Fitting an antibody to a MarR-type protein

How does one antibody grip a surface that changes character from end to end? Our target is an HTH MarR-type domain-containing protein from Comamonadaceae. Its site runs from acidic side chains, across small residues with exposed backbone, to a helix face rich in arginine. The binder has to accommodate both charges and the nonpolar ground between them.

Here is the target: MPPRKGVDVTQNLTFRIIQLASTLGRSAASAIPDATGMSVPQWRVISVIGSRPGISFRTLVQILEIDKGWISRTLTKLQDDGVVTATPDPADKRQFTLELTAAGRELHHQGSRVSRMRQKQLEAEFSDTEYQALLDLLDRLQAAAEKLE

And here is the starting antibody Fv: VH: DVQLQESGPSLVKPSQTLSLTCSVTGDSVSDDFWSWIRKFPGNRLEYMGYVYDDGELYYNPSLKSRISITRDTSKNQYYLDLNSVTTEDTATYYCANGNRRYWGQGTLVTVSA VL: DIVLTQSPATLSVTPGNSVSLSCRASQSVGSVLHWYQQKSHESPRLLIKFASQLVSGIPSRFSGSGSGTDFTLSINSVETEDFGMYFCQQLLSLPLTFGGGTKLEIK

A model of the two together, with the target as the first chain:
């Protein structure tokens, strides 16, 4: 028997958004390592540093919004491997600034190409006007979700 | 697959400008690091420089202001100009993509009077 | 510039035997070192990336090891198609630099 309208939680907006995020996440979790040899944690760190050369560790943690210890361990591995360098922040010696090595820039490019190809595949499902409307609706949904306390 | 092919003169006189073209198929010259690398007699390889995605450039300091790397996205080509050449610039010149997975076949350029 | 010193300069081997080629860096490069093969009249071919990661399509008889300053390319049971030049390359900093090469030749 088909589910009745309004009683099937799997049709609610919240459930659909969470399931979509899970599907996109699983796809990325295989695509980046397959193409680049990087783990997903490594890619997340590299992508932020590559986009913001000289970023502080504190700002990196704020952007990623994940466990600080996990970021620190991933960053240590990347430094030991010669992918990332850290230097004391001239403005705040308790912080360090992060940059990619030559190898790190190549890895960032490889991951960015995969990300762009996936983005283009999603965009191709929509006209330009549909895609812009989708982005606007996602912004409105985000704002509404923040009000739900 | 990506393919790269060098073209240009095989003989250049001292003090002139060496000009080479790399033709790319299977990828866009606006979408990667696009490099020039040369191999001297005696098998020494030298990384010369690159042009990147947004027009960013890198030149090996050993070449100082003699080197210029440019691109033409409409032709899907990128170029090497090396000014004021001497016999010490005699080498096989390769173009390569950013991760050097793909190389051109190489072109021998002899600098001789 | 980071200097990479390869040894030996020439290595003569009978097909079927195994060999190891050395690359030493003038400073630590962590794991960001690649290995290339160049056969006569061909362009360089990437074999190993990041010291030990075998590139797709490269035969499993090739392997790489090492970190920091000392790196090794190993070929288990050399085949006649393996003869040629082998170069290492560091990716820690620009300019990217290459080793002087090892020529692998038939004994």

HC and LC denote the antibody's heavy and light chains, each numbered sequentially. Every structure and binding effect described here is predicted by computer, not measured.

At the outset, HC Asp27, Asp31, Asp32 and Glu56 pair with target arginines, while HC Phe33 and Tyr52 lie against target His109. The LC covers the region around target Gly82 and Ala103. A script chooses the mutations, and each mutant is built from and compared with the best design so far, the reference.

1. We begin with HC D31Y, in CDR-H1. The aspartate forms a salt bridge with target Arg116 and backbone hydrogen bonds to His109 and Arg113. The mutant scores far below the reference. It cannot be placed reliably on the target, so we have no new contacts to inspect. Presumably a bulky, neutral ring is a poor substitute for a carboxylate among these arginines.

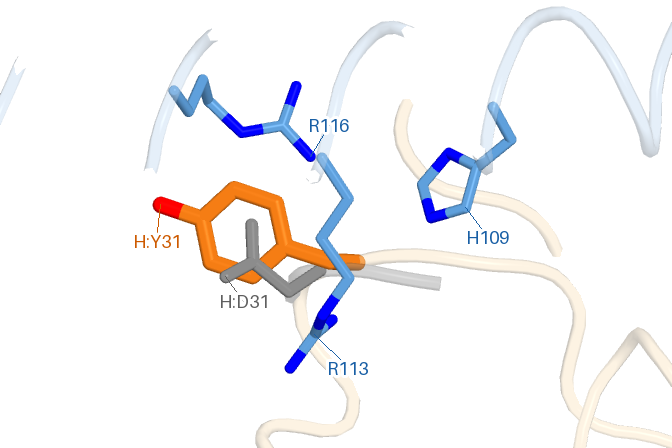
HC D31Y near target His109, Arg113 and Arg116, with the old side chain gray, the new one orange and target residues blue. These views use one predicted model apiece and draw its polar contacts as dashes; the text goes by what most predictions agree on, which may be fewer bonds.

2. LC V29R and G30K come together in CDR-L1, where the valine grazes target Asp81 and the glycine grazes Asp80 and Asp81. This mutant is predicted to bind worse. LC Arg29 finds no lasting partner. LC Lys30 hydrogen-bonds to the backbone of target Gln79 and rests against Asp80 and Gly82, but LC Ser31 loses its backbone bond to Asp81. Neither new charge forms a salt bridge, so proximity to acids seems insufficient.

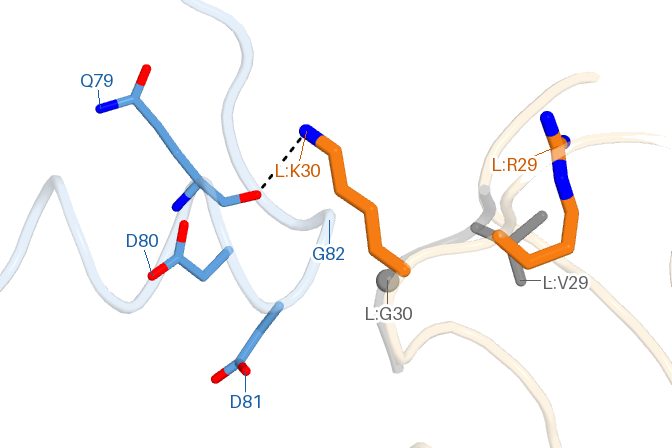
LC G30K and V29R beside target Gln79, Asp80, Asp81 and Gly82.

3. HC Y52I replaces a CDR-H2 ring that leans on target His109. Predicted binding is about the same, and the reference stays. Isoleucine still meets the histidine, and HC Phe33 gains contact with target Glu106, while HC Asp31 and Asp32 lose their hold on His109. A branched aliphatic group can apparently supply the packing here.

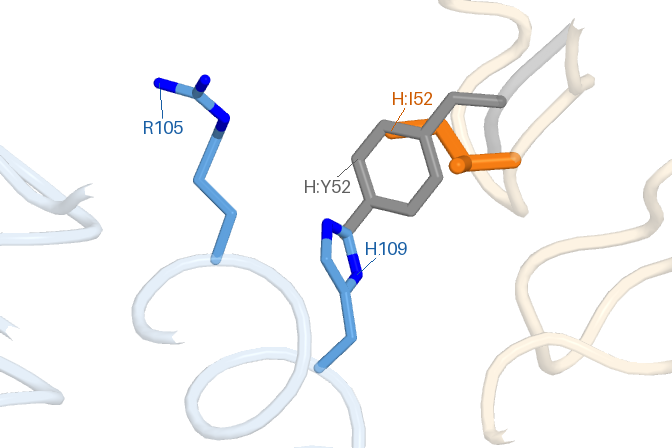
HC Y52I with target Arg105 and His109.

4. Now we combine HC R100T with LC G30W. The CDR-H3 arginine makes a salt bridge with target Glu106, and the glycine lightly touches Asp80 and Asp81. The pair is expected to reduce affinity sharply. No dependable binding geometry emerges. Losing the charge pair could be responsible, as could forcing an indole into the space of a glycine, and this mutant cannot separate the two.

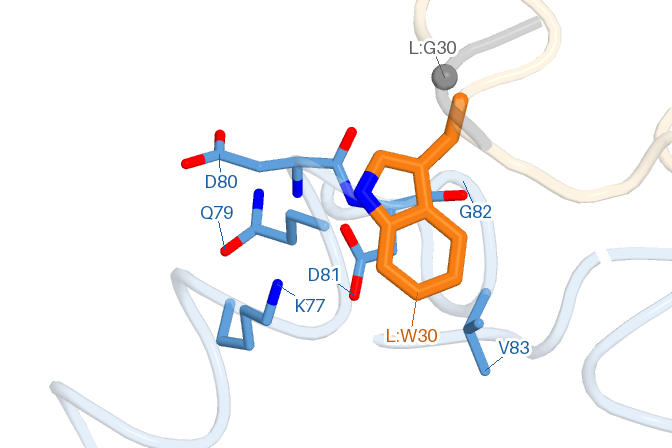
LC G30W, laid onto the earlier design's pose, near target Lys77, Gln79, Asp80, Asp81, Gly82 and Val83.

5. HC F33Y adds a hydroxyl to the CDR-H1 ring that sits against target Arg105 and His109. The mutant scores level with the reference and is not retained. Tyrosine keeps only the histidine contact, and the salt bridges from HC Asp31 to target Arg116 and from HC Asp32 to Arg113 disappear. The contacts do not explain why those losses cost so little.

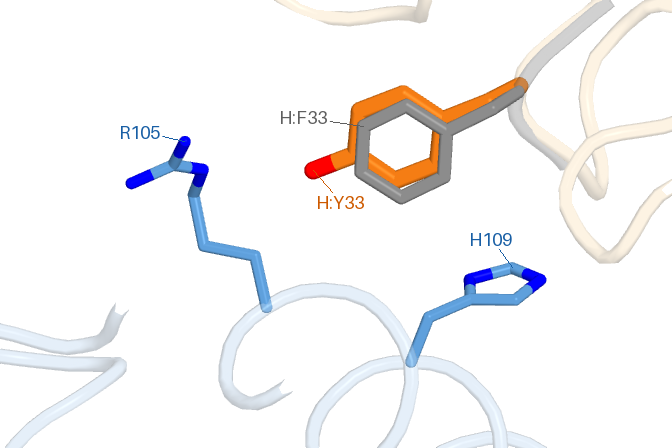
HC F33Y with target Arg105 and His109.

6. Consider HC G98A with LC F50L. The CDR-H3 glycine just brushes target Glu106, while the CDR-L2 phenylalanine covers Ala103 and Leu107. Together, the mutations are predicted to make binding far worse. The model settles on no trustworthy pose. The added methyl may crowd the HC loop, or leucine may cover the nonpolar patch less well than a flat ring does.

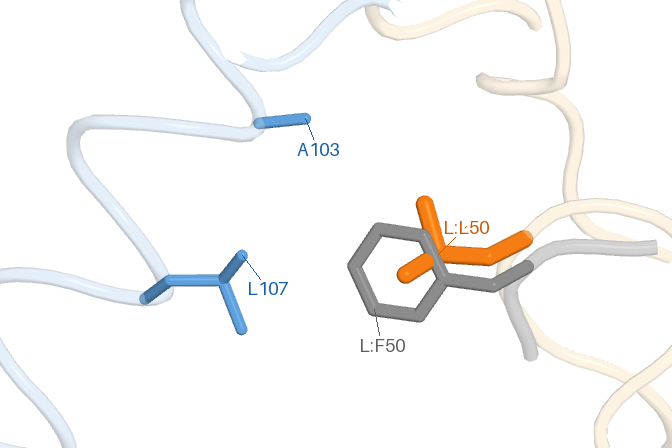
LC F50L with target Ala103 and Leu107.

7. LC G30S and F50Y alter the glycine beside target Asp80 and Asp81 and the ring over Ala103 and Leu107. Predicted affinity holds about steady, so we keep the reference. Serine skims target residues 79 to 82, and tyrosine touches its patch only lightly. LC Leu92 gains contact with target Thr101, while LC Ser31 loses its backbone bond and HC Phe33 leaves Arg105. These modest substitutions seem tolerable, at least together.

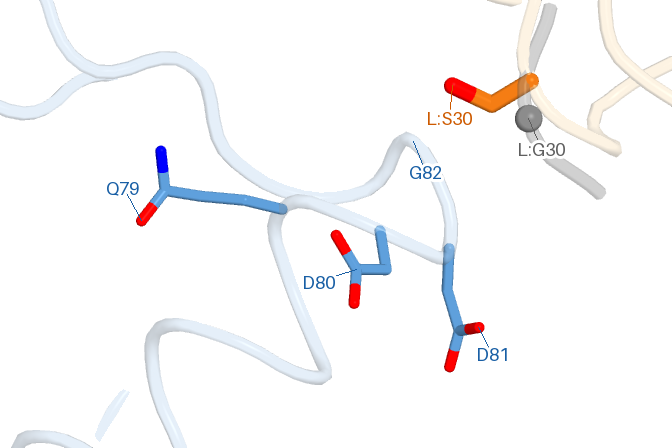
LC G30S beside target Gln79, Asp80, Asp81 and Gly82.

8. In CDR-L3, LC L92V shortens a leucine that rests on target Gly82 and bonds, backbone to backbone, with Ala102. The mutant scores about the same as the reference. Valine makes only glancing contact with Gly82, Thr101 and Ala102. Meanwhile, HC Tyr50 gains a hydrogen bond to target Arg105, and HC Asp31 takes over the Arg113 salt bridge from Asp32. Such shifts may offset the looser fit.

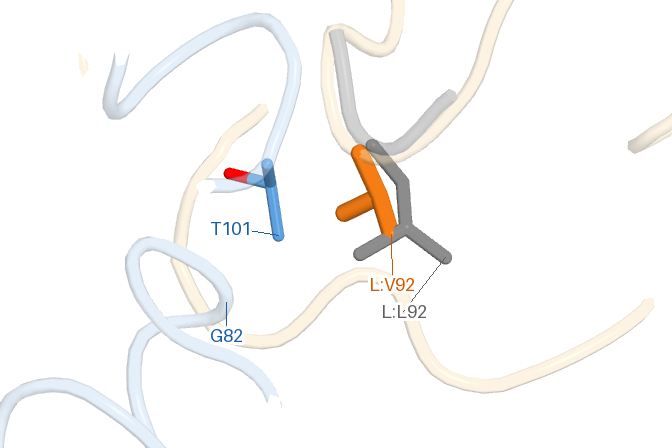
LC L92V with target Gly82 and Thr101.

9. Next door is LC L91R. This leucine lies against target Ala103 and shares a backbone hydrogen bond with it. Arginine is expected to reduce affinity greatly. Its complex is too uncertain to read for contacts. Although target Glu106 is nearby, a long, charged side chain probably fits poorly where the backbones approach so closely.

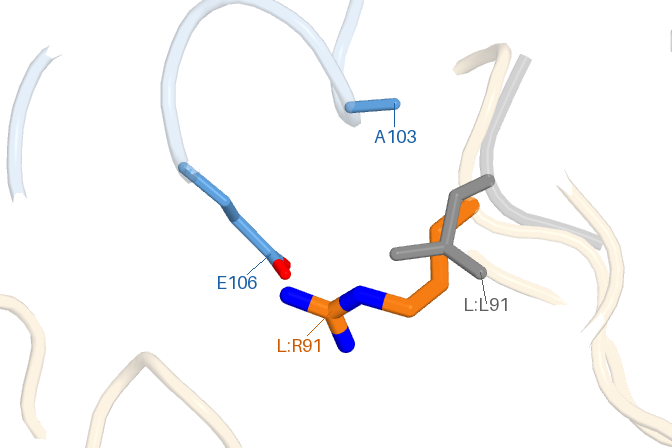
LC L91R, laid onto the earlier design's pose, with target Ala103 and Glu106.

10. LC L92Y changes the leucine that contacts target Gly82 and bonds to the Ala102 backbone. This mutant is predicted to bind better and becomes the reference. Tyrosine preserves those interactions and extends across target Thr85 and Thr101. The HC shifts too: Tyr50 bonds to target Arg105, and Asp31 replaces Asp32 as the partner of Arg113. Since the valine mutant shows those same shifts without improving, the ring's broader coverage is the likelier cause.

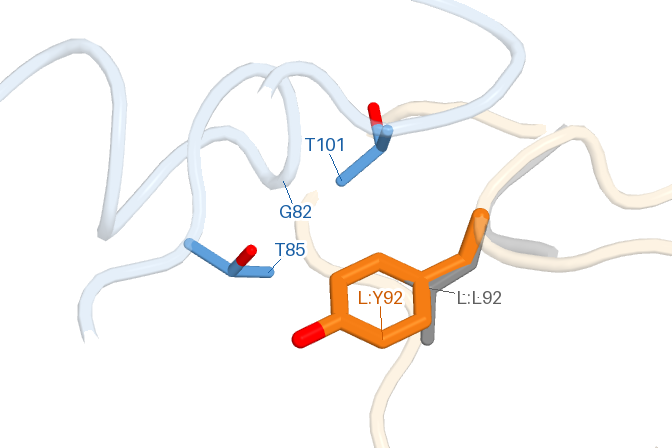
LC L92Y with target Gly82, Thr85 and Thr101.

11. With LC Tyr92 in place, we try HC Y52M. In this reference, HC Tyr52 both lies against target His109 and hydrogen-bonds to it. The mutant scores below the reference. Methionine keeps the packing without the bond. HC Asp31 trades its arginine salt bridges for one with target Lys120, and HC Asp53 picks up Arg116. Because isoleucine was tolerated earlier, the hydroxyl is probably not the whole story; methionine's flexibility may also matter.

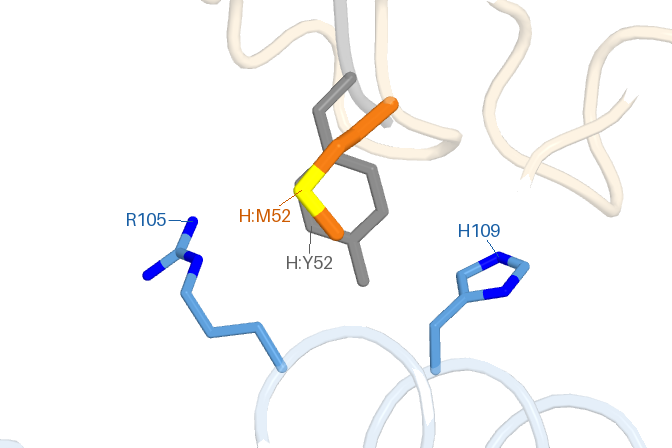
HC Y52M with target Arg105 and His109.

12. LC G30D alters the glycine that skirts target Asp80, Asp81 and Gly82. Binding is predicted to be far worse. No convincing docked arrangement is found. A carboxylate would plausibly be repelled by the neighbouring aspartates, and it may also crowd the loop, which would fit the results of the mutants carrying lysine, tryptophan and serine here.

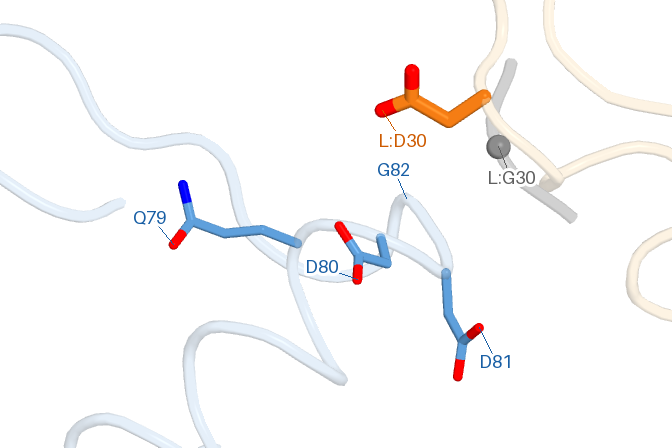
LC G30D beside target Gln79, Asp80, Asp81 and Gly82.

13. HC Y50L accompanies LC L91N. The CDR-H2 tyrosine hydrogen-bonds to target Arg105, and the LC leucine meets Ala103 through packing and a backbone bond. The pair leaves predicted affinity essentially unchanged and is set aside. HC Leu50 has no persistent contact, and HC Asp31 exchanges its salt bridges for backbone hydrogen bonds. LC Asn91 keeps the backbone bond, lies against target Ala102 and Ala103, and hydrogen-bonds to Glu106. Gains and losses may cancel.

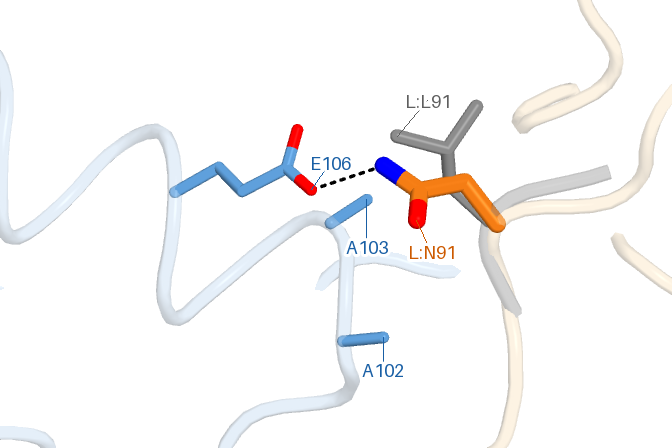
LC L91N with target Ala102, Ala103 and Glu106.

14. Take LC S31K together with L91I. The CDR-L1 serine bonds through its backbone to target Asp81, and the leucine does likewise with Ala103, against which it also rests. This combination is expected to enhance affinity, and we adopt it as the reference. The backbone bonds survive. Lysine adds packing against Asp81, though no salt bridge, and isoleucine reaches Ala102 as well as Ala103. A snugger fit is a plausible reason, but we cannot credit either mutation alone.

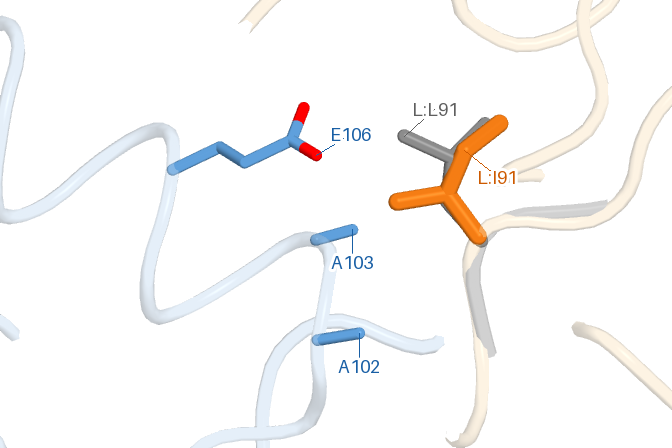
LC L91I with target Ala102, Ala103 and Glu106.

15. HC D31E lengthens the acid that now pairs with target Arg113 and Arg116. The mutant scores on a par with the reference, so aspartate stays. Glutamate retains the Arg116 salt bridge, gives up the one to Arg113, and gains a backbone hydrogen bond to His109. Set beside the tyrosine mutant, this suggests that charge matters more than exact length.

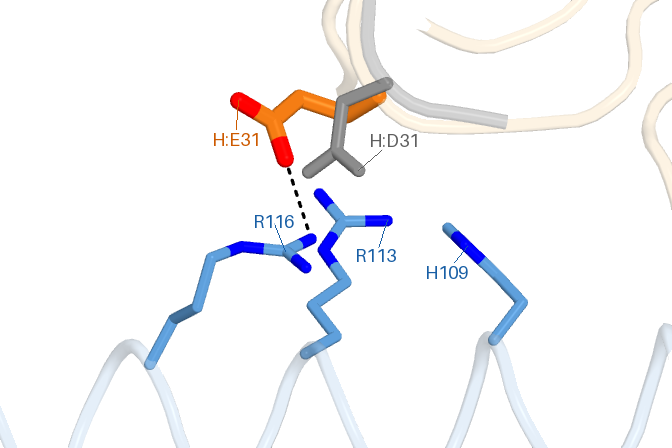
HC D31E with target His109, Arg113 and Arg116.

16. LC Y92F removes the hydroxyl from the ring spanning target Gly82, Thr85 and Thr101, at the position that bonds to the Ala102 backbone. The mutant is predicted to bind about equally well, and tyrosine remains. Phenylalanine reproduces all of those contacts, which points to the ring as the useful part.

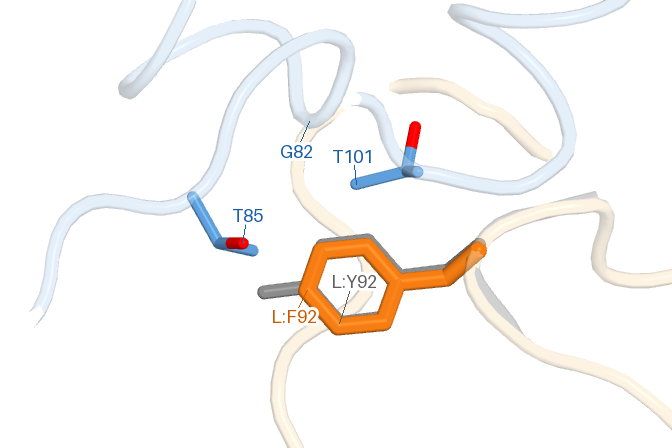
LC Y92F with target Gly82, Thr85 and Thr101.

The best design overall is mutant 14. It carries LC S31K, L91I and L92Y with an unchanged HC, has a confidently modelled interface, and is predicted to bind far better than the starting antibody.

Its sequence is: VH: DVQLQESGPSLVKPSQTLSLTCSVTGDSVSDDFWSWIRKFPGNRLEYMGYVYDDGELYYNPSLKSRISITRDTSKNQYYLDLNSVTTEDTATYYCANGNRRYWGQGTLVTVSA VL: DIVLTQSPATLSVTPGNSVSLSCRASQSVGKVLHWYQQKSHESPRLLIKFASQLVSGIPSRFSGSGSGTDFTLSINSVETEDFGMYFCQQIYSLPLTFGGGTKLEIK

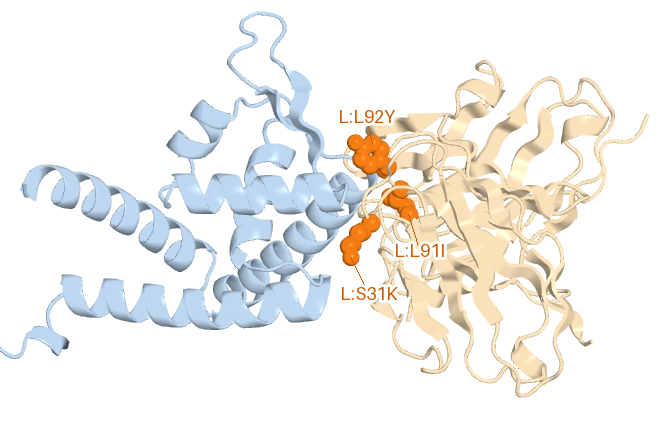
The whole final complex, with the target pale blue, the binder pale orange and side chains that differ from the start as orange spheres.

So what does this target want? On the LC, the predictions favor an aromatic ring at position 92, spread over target Gly82, Thr85 and Thr101. They favor a compact, uncharged residue at 91, against Ala102 and Ala103, with isoleucine doing best when accompanied by lysine at 31. All three positions also bond to the target's backbone. LC Val32 and Phe50 cover nearby nonpolar surface, and position 30 is best left small and neutral.

On the HC, the predictions favor an acid at 31 facing the target's arginines, a ring at 33, and tyrosine at 52 against His109, where isoleucine was also tolerated. The best design retains salt bridges from HC Asp27, Glu56 and Arg100 to target Arg113, Arg105 and Glu106, respectively, although none is tested alone.

The predictions argue against tyrosine at HC 31, methionine at HC 52, aspartate at LC 30 and arginine at LC 91. They also disfavor, as pairs, LC V29R with G30K, HC R100T with LC G30W, and HC G98A with LC F50L. Overall, they favor keeping the existing charge pairs while extending close packing around the backbone hydrogen bonds.